Nanobody substitutions against bacterial immunity protein 50

A tryptophan on a beta strand, with a histidine, a tyrosine and several glutamates nearby, marks the site where this nanobody (VHH) is modelled to sit. The target is immunity protein 50 of a bacterial polymorphic toxin system, possibly a single domain of it. All structures and outcomes here are computed, and none has been measured.

Target sequence: MDGIIECYWFENEHIGLPRTLFHRIRIPFESFDSGLDYVSQPECTELVVEWINLGLDDPAALDGIEIVMGRTPDVEASIYVGAAHNWYQIEKLTLTRIGTRYEVKCTGKVEFSREGVANDELFAFETMVEYRGAV

Starting binder: QVQLQESGGGSVQAGGSLRLSCVASGSTSGIRATDWYRQAPGKQRELVAGITLPGLPMYGDFVKGRFTISRDNAKNTVYLQMDSLKPEDTAVYYCAAFVRDSGGNRFVYWGHGTQVTVSS

Predicted complex (target, then binder):
């Protein structure tokens, strides 16, 4: 089952952010085994990558896009695992166009320790997403 | 520092509804997401729902369409509309704000909780 990439407009005068188009990636994991013994396994969850600011003239021109730690500092990712919100630290995420969809390749780390759930865990994946336009 | 105040809890009969509010004050410009959690006596805290600043909601599996999270950014308030309540929903409900400051540091702030009691 495919994930979604979409975009949204956001502005915040308080921090001086003008009306800006951001992308968001939503990736479902329906048979995710978190290894946590206090919740039912496998878990069903979603990894969400927010605040992707690409500055594209065409918001659908996503082939070859990279999100890289240190180069995209405002991008924030999270995953709801173990009945809690967990930050996900992206090391690298790439989009490659395949027909009408995009292959996502991602490496990173789930930060369980911030929620008191478990030690941080390396988590890498490959999946497919469909661009769905603006929300 | 962000302060969170929950309200809207109380006692209802099974099948009833409640609307919880989480009002944020203080240095609220860095709030990136707000979650509702619940905890019954002797149980682990569990995620009920979460919502990102742009408005993307997420729900725990047990919710099954009964609850709706929303936000009003002008009021710095996040709501949890709880419908079709069951006795097993009885718990203290807490909101938590996930905050990022200008230096990129990440913090979680918690409210004090509001009691929800659902009788059969």
């Amino acid at each position: 089952m495919d994930g979604i990439i979409e975009c949204y407009w956001f502005e915040n005068e308080h921090i001086g952010l003008p009306r800006t188009l951001f992308h968001r990636i939503r990736i479902p994991f329906e048979s995710f085994d978190s290894g946590l013994d206090y919740v039912s396994q496998p878990e069903c969850t979603e990894l969400v990558v927010e605040w992707i600011n690409l500055g594209l003239d065409d918001p659908a021109a996503l082939d070859g896009i990279e999100i890289v730690m240190g180069r995209t500092p405002d991008v924030e990712a999270s995953i709801y695992v173990g009945a809690a919100h967990n930050w996900y630290q992206i090391e690298k995420l790439t989009l490659t166009r395949i027909g009408t969809r995009y292959e996502v390749k991602c490496t990173g780390k789930v930060e369980f320790s911030r929620e008191g759930v478990a030690n941080d865990e390396l988590f890498a994946f490959e999946t497919m997403v469909e661009y769905r336009g603006a929300v | 520092q962000v302060q969170l105040q929950e309200s809207g809890g109380g006692s209802v009969q099974a099948g009833g509804s409640l609307r919880l509010s989480c009002v944020a004050s203080g240095s609220t410009s860095g709030i990136r997401a707000t979650d509702w959690y619940r905890q019954a006596p002797g149980k682990q805290r569990e995620l009920v729902a979460g919502i990102t600043l742009p408005g993307l909601p997420m729900y725990g599996d047990f919710v099954k369409g009964r609850f709706t999270i929303s936000r009003d950014n002008a009021k710095n308030t996040v709501y949890l509309q709880m419908d079709s309540l069951k006795p097993e929903d009885t718990a203290v409900y807490y909101c938590a704000a996930f905050v990022r400051d200008s230096g990129g540091n990440r913090f979680v702030y918690w409210g004090h909780g509001t009691q929800v009691t659902v009788s059969s």

At the start, binder CDR2 lies across target Y8, F10, E50 and W51, while CDR3 covers target H85 and the strand tryptophan, W87. Each step makes substitutions in the template, meaning the best binder so far, and is compared with it.

Step 1, D35H/P54R, comes out far behind in the prediction. In the template, binder D35 hydrogen-bonds to target Y80, and binder P54 rests against target Y8, E50 and W51. The variant cannot be placed reliably. A long, flexible arginine may fit poorly in the proline's space, though either substitution could be responsible.

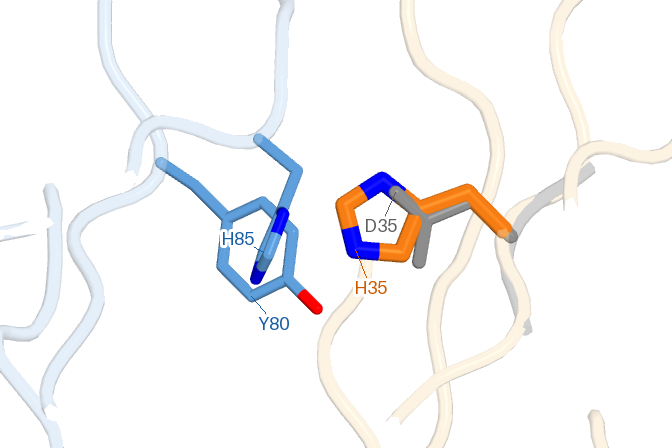
D35H near target Y80 and H85, with the variant overlaid on the template's pose, the old side chain in gray, the new in orange and target residues in blue. Here and below, any dashes link polar atoms that lie close in one sampled model; the text follows the consensus of the predictions, so the two can differ.

Step 2, F98L/R100Y, is predicted to be very damaging. In CDR3, F98 had covered target H85, W87 and E115, while binder R100 paired with target E76 and hydrogen-bonded to the target backbone at P73. No dependable pose remains. Tyrosine cannot form that salt bridge, and leucine offers less surface to the target's rings.

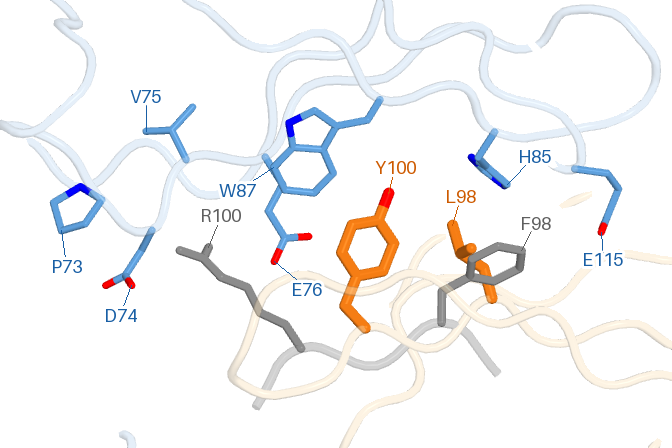
F98L/R100Y with target P73, E76, H85, W87 and E115.

In step 3, M58A/R100I is inferior by the score. Binder A58 still touches target Y80, as the methionine did. Binder I100 lies against target E76 and W87 without arginine's polar bonds, a plausible cost beside a carboxylate. Binder R106 also loses its backbone hydrogen bond to target R114.

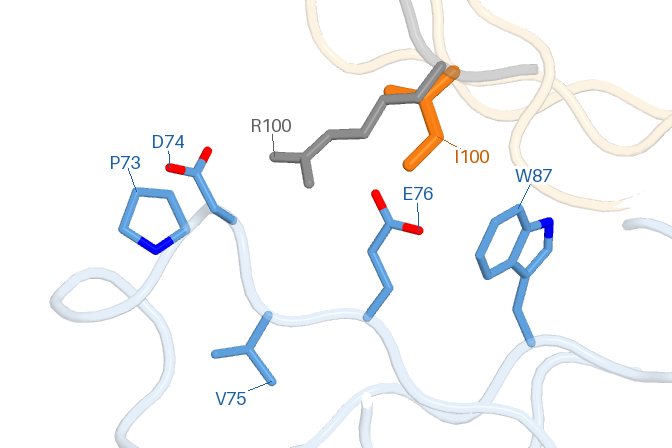
R100I with target P73 to E76 and W87.

Step 4, I51L/R100Q, is predicted to diminish binding sharply. Binder I51 had only grazed target Y80, whereas binder R100 held the salt bridge to target E76. The variant's placement is uncertain. Glutamine can donate hydrogen bonds but is neutral, so charge may matter at position 100, although an effect of L51 on the loop cannot be excluded.

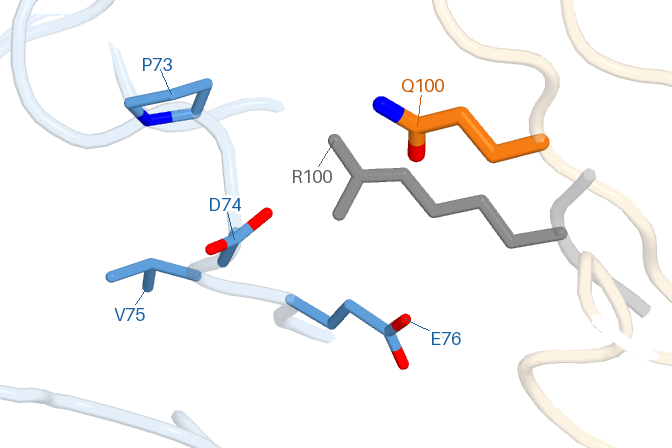
R100Q beside target P73, D74, V75 and E76.

R32L/R106I, in step 5, comes out well behind in the prediction. It removes the salt bridges from binder R32 to target E76 and from binder R106 to target E111, and no convincing complex emerges. Aliphatic side chains presumably leave these acidic groups without suitable partners.

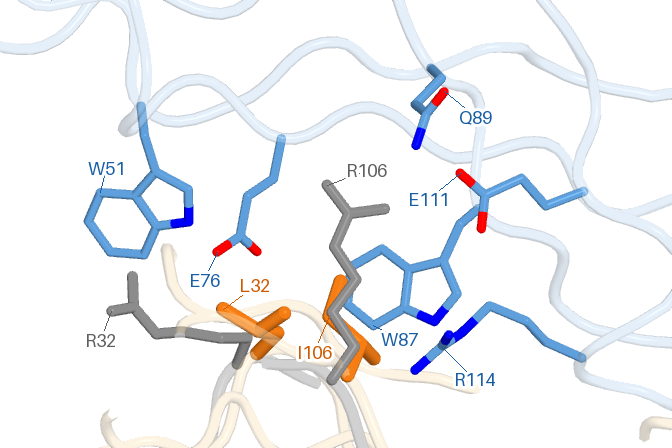
R32L/R106I overlaid on the template's pose, with target E76, W87, E111 and R114.

Step 6 tries R32I/P54V, which is predicted to be very harmful. The binder again gives up a charge facing target E76, along with the proline ring against target Y8 and W51. The new contacts cannot be read reliably, but valine lacks proline's backbone constraint, which may help shape CDR2.

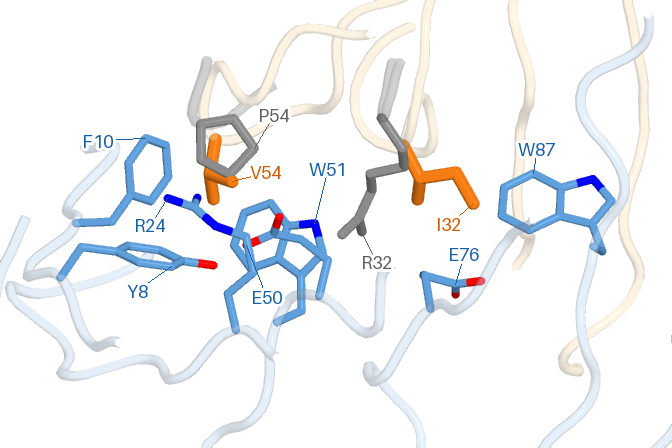
R32I/P54V with target Y8, E50, W51 and E76.

Step 7, R32L/F98I, is inferior by the score. Leucine cannot pair with target E76, and branched isoleucine replaces a flat ring against target H85 and W87. Either loss could matter, and with no trustworthy pose the contacts cannot say more.

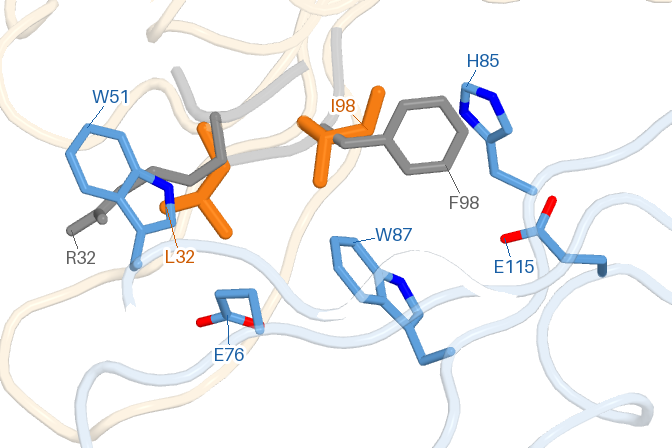
R32L/F98I with target E76, H85, W87 and E115.

Step 8, F98R/F107L, is predicted to boost binding and becomes the template. Binder R98 keeps the packing against target H85 and W87, and adds a hydrogen bond to the H85 backbone and a salt bridge to target E115. Arginine's flat, charged end seems suited to rings with an acid beside them. Binder position 107 merely shifts from brushing target R114 to brushing W87. Elsewhere, binder R32 gains a salt bridge to target D74, and binder D35 moves its hydrogen bond from target Y80 to H85. The contacts point toward R98, but its effect is not isolated.

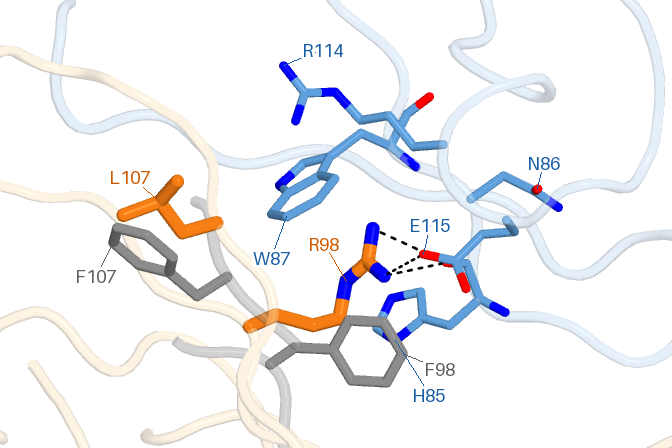
F98R/F107L with target H85, W87, R114 and E115.

In step 9, G30L/V108T comes out ahead in the prediction and is carried forward. Binder position 30 has no lasting target contact before or after, and T108 gives up valine's contact with target W87. Binder S29 and D35 also loosen from target I15 and H85, respectively. The contacts do not explain this gain.

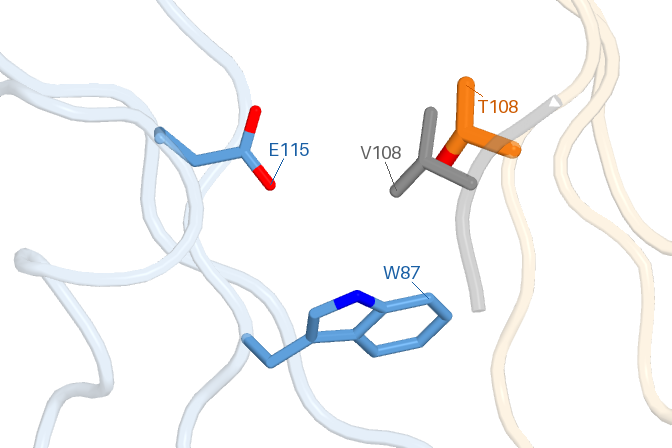
V108T with target W87 and E115.

Step 10, D35F/L56F, is predicted to be highly damaging. Binder F35 presses on target H85, which the aspartate now only skims, and binder F56 meets the same target R24, R26 and V48 as leucine did. Despite added polar bonds from binder R98, binder T52 loses its hydrogen bond to target E50, and binder M58 moves from target Y80 to H85. The added bulk may displace CDR2.

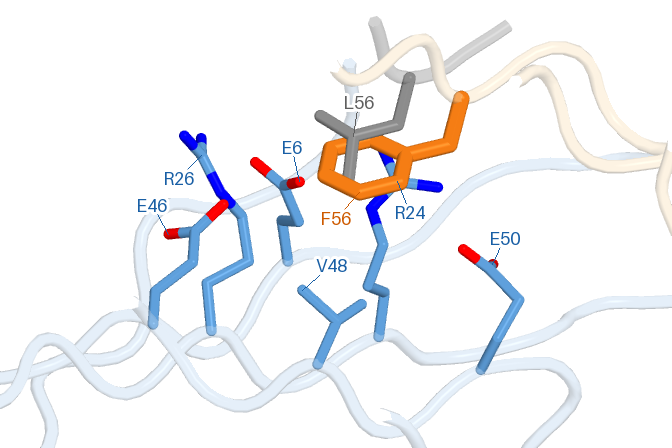
L56F with target R24, R26, V48 and E50.

With S29Y/P54D, step 11 is far inferior by the score. Binder Y29 settles against target I15, which serine hardly reached. Binder D54 keeps the contacts with target Y8 and W51 and forms a salt bridge to target R24, but it also sits close to the negative target E50. Binder T52 loses its hydrogen bond to that glutamate, so repulsion may outweigh the new pairing.

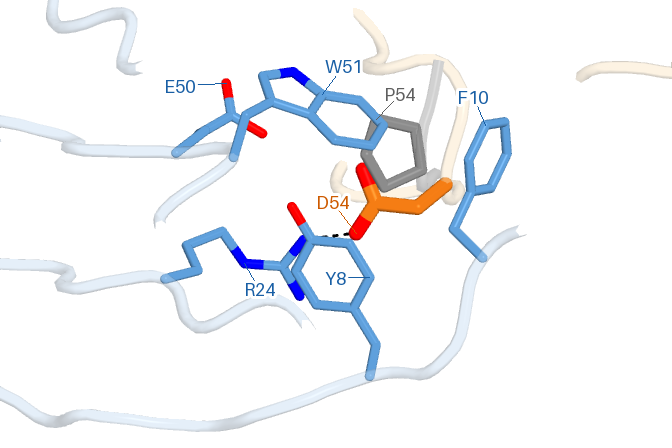
P54D among target Y8, R24, E50 and W51.

Step 12, T52N/L53Y, is predicted to diminish binding greatly. Binder T52 had bonded to target E50, and binder L53 had nestled against target F10 and W51. The variant finds no reliable pose, perhaps because this stretch of CDR2 has little room for larger side chains.

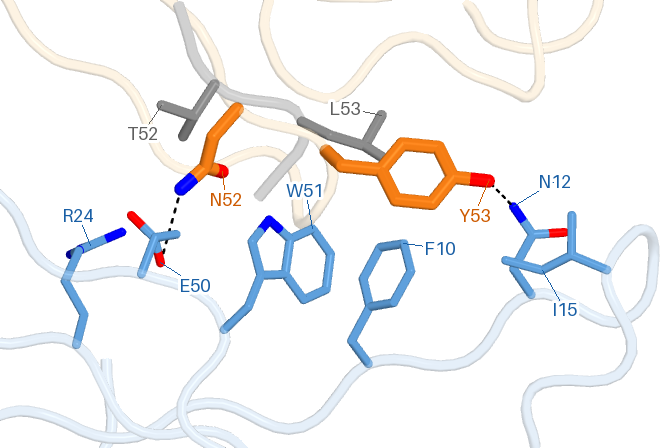
T52N/L53Y with target F10, E50 and W51.

In step 13, L53Y/L56K is predicted to be strongly harmful. Both binder leucines had supplied nonpolar packing, and the new arrangement is unresolved. Tyrosine may crowd target F10 and W51, while lysine would bring a positive charge toward target R24 and R26.

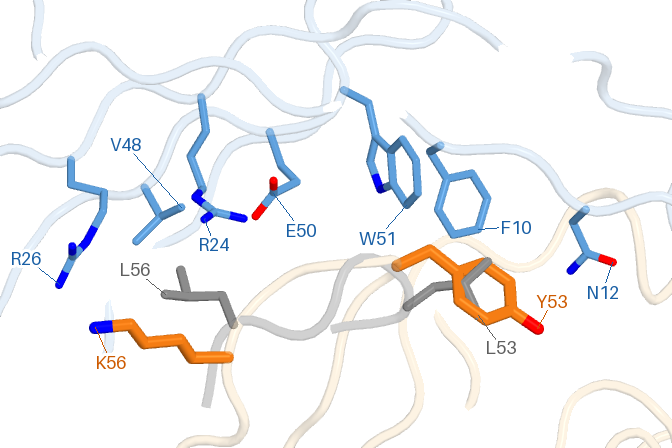
L53Y/L56K with target F10, R24, R26, V48 and W51.

Step 14, P54Y/R98Q, falls far behind in the prediction. A bulky ring replaces the proline at target Y8 and W51, and a shorter, neutral side chain replaces the arginine at target H85 and W87. Without a credible pose, the two effects cannot be told apart.

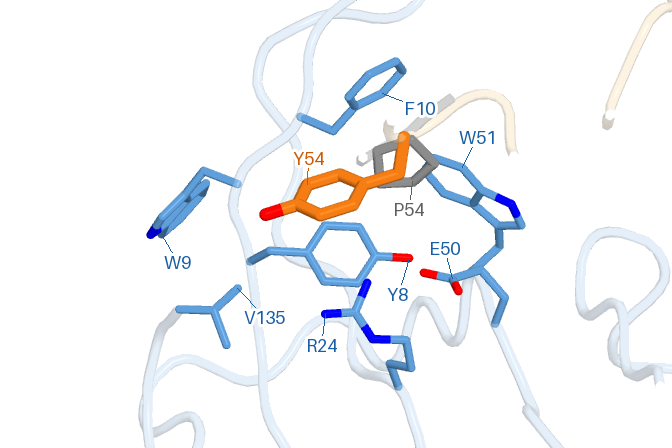
P54Y with target Y8, F10, E50 and W51.

M58I/R98F, in step 15, is markedly inferior by the score. Binder I58 still contacts target Y80. The restored binder F98 touches target H85 but lacks arginine's hydrogen bond to it and its packing on target W87. Binder R32 and L47 also lose contact with target W51 and A84, respectively. This fits a preference for arginine at 98, though isoleucine may contribute to the drop.

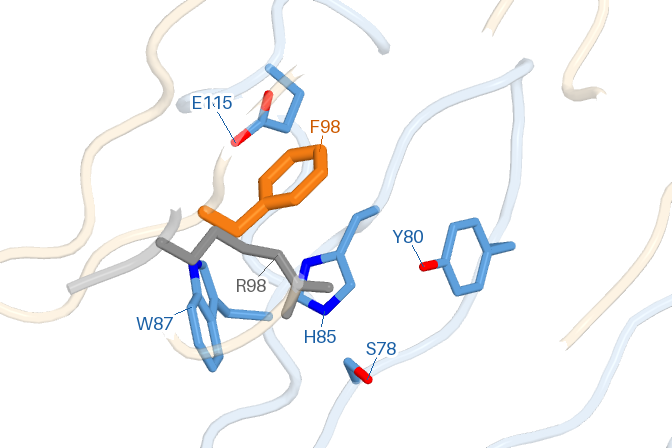
R98F with target S78, H85, W87 and E115.

Step 16, M58H/L107Y, is predicted to be advantageous and becomes the template. Binder H58 takes over methionine's contact with target Y80, and binder Y107 lightly touches target W87, where leucine had no steady contact. Binder R100 gains packing on target E76 and a hydrogen bond to the target backbone at V75. CDR3 may be better seated, but neither substitution can be credited alone.

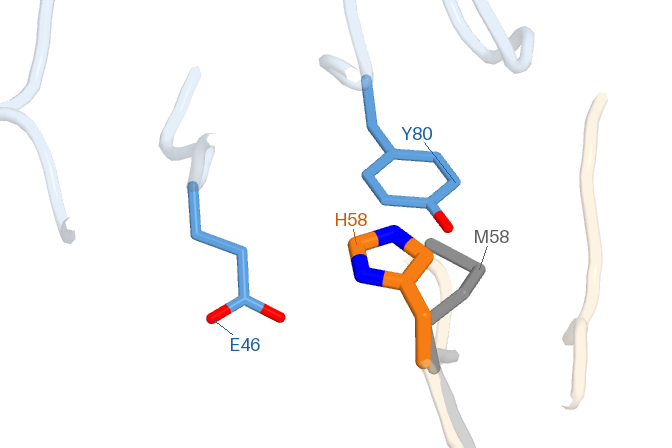
M58H with target E46 and Y80.

The best design overall is that of step 16. It carries G30L/M58H/F98R/F107Y/V108T, comes out far ahead of the start in the prediction and has a confidently modelled interface.

Final binder: QVQLQESGGGSVQAGGSLRLSCVASGSTSLIRATDWYRQAPGKQRELVAGITLPGLPHYGDFVKGRFTISRDNAKNTVYLQMDSLKPEDTAVYYCAARVRDSGGNRYTYWGHGTQVTVSS

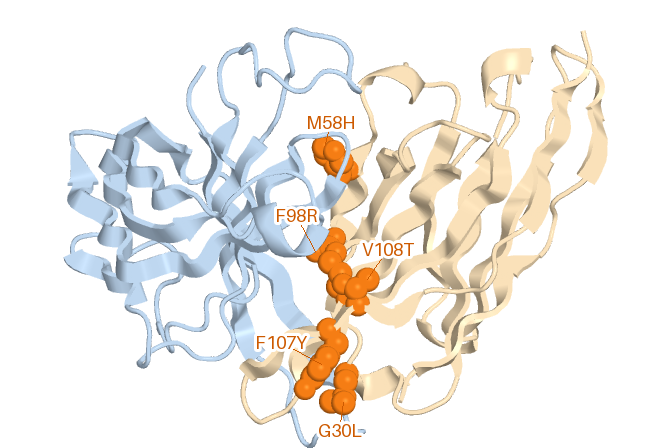
The whole final complex, with the target in pale blue, the binder in pale orange and side chains that differ from the start as orange spheres.

The predictions favor binder arginines along the target's acidic and aromatic surface. Binder R32 pairs with target D74 and E76, and binder R100 engages E76 and the nearby target backbone. Binder R98 lies on target H85 and W87, with hydrogen bonds to target S78 and H85. Binder R106 reaches target W87, Q89 and E111, despite the like charge of target R114 nearby.

In CDR2 they favor a small hydrogen-bonding T52 facing target E50, and nonpolar L53, P54 and L56 against the target's Y8, F10, W51 and V48. Histidine or methionine at binder 58 suits target Y80. Binder framework residues Y37 and L47 hydrogen-bond to the target backbone and were never varied.

Because substitutions came in pairs, these preferences are inferences. The predictions argue against removing the interface arginines, enlarging binder position 35, and putting bulk or charge into the closely fitted binder positions 52 to 54 and 56.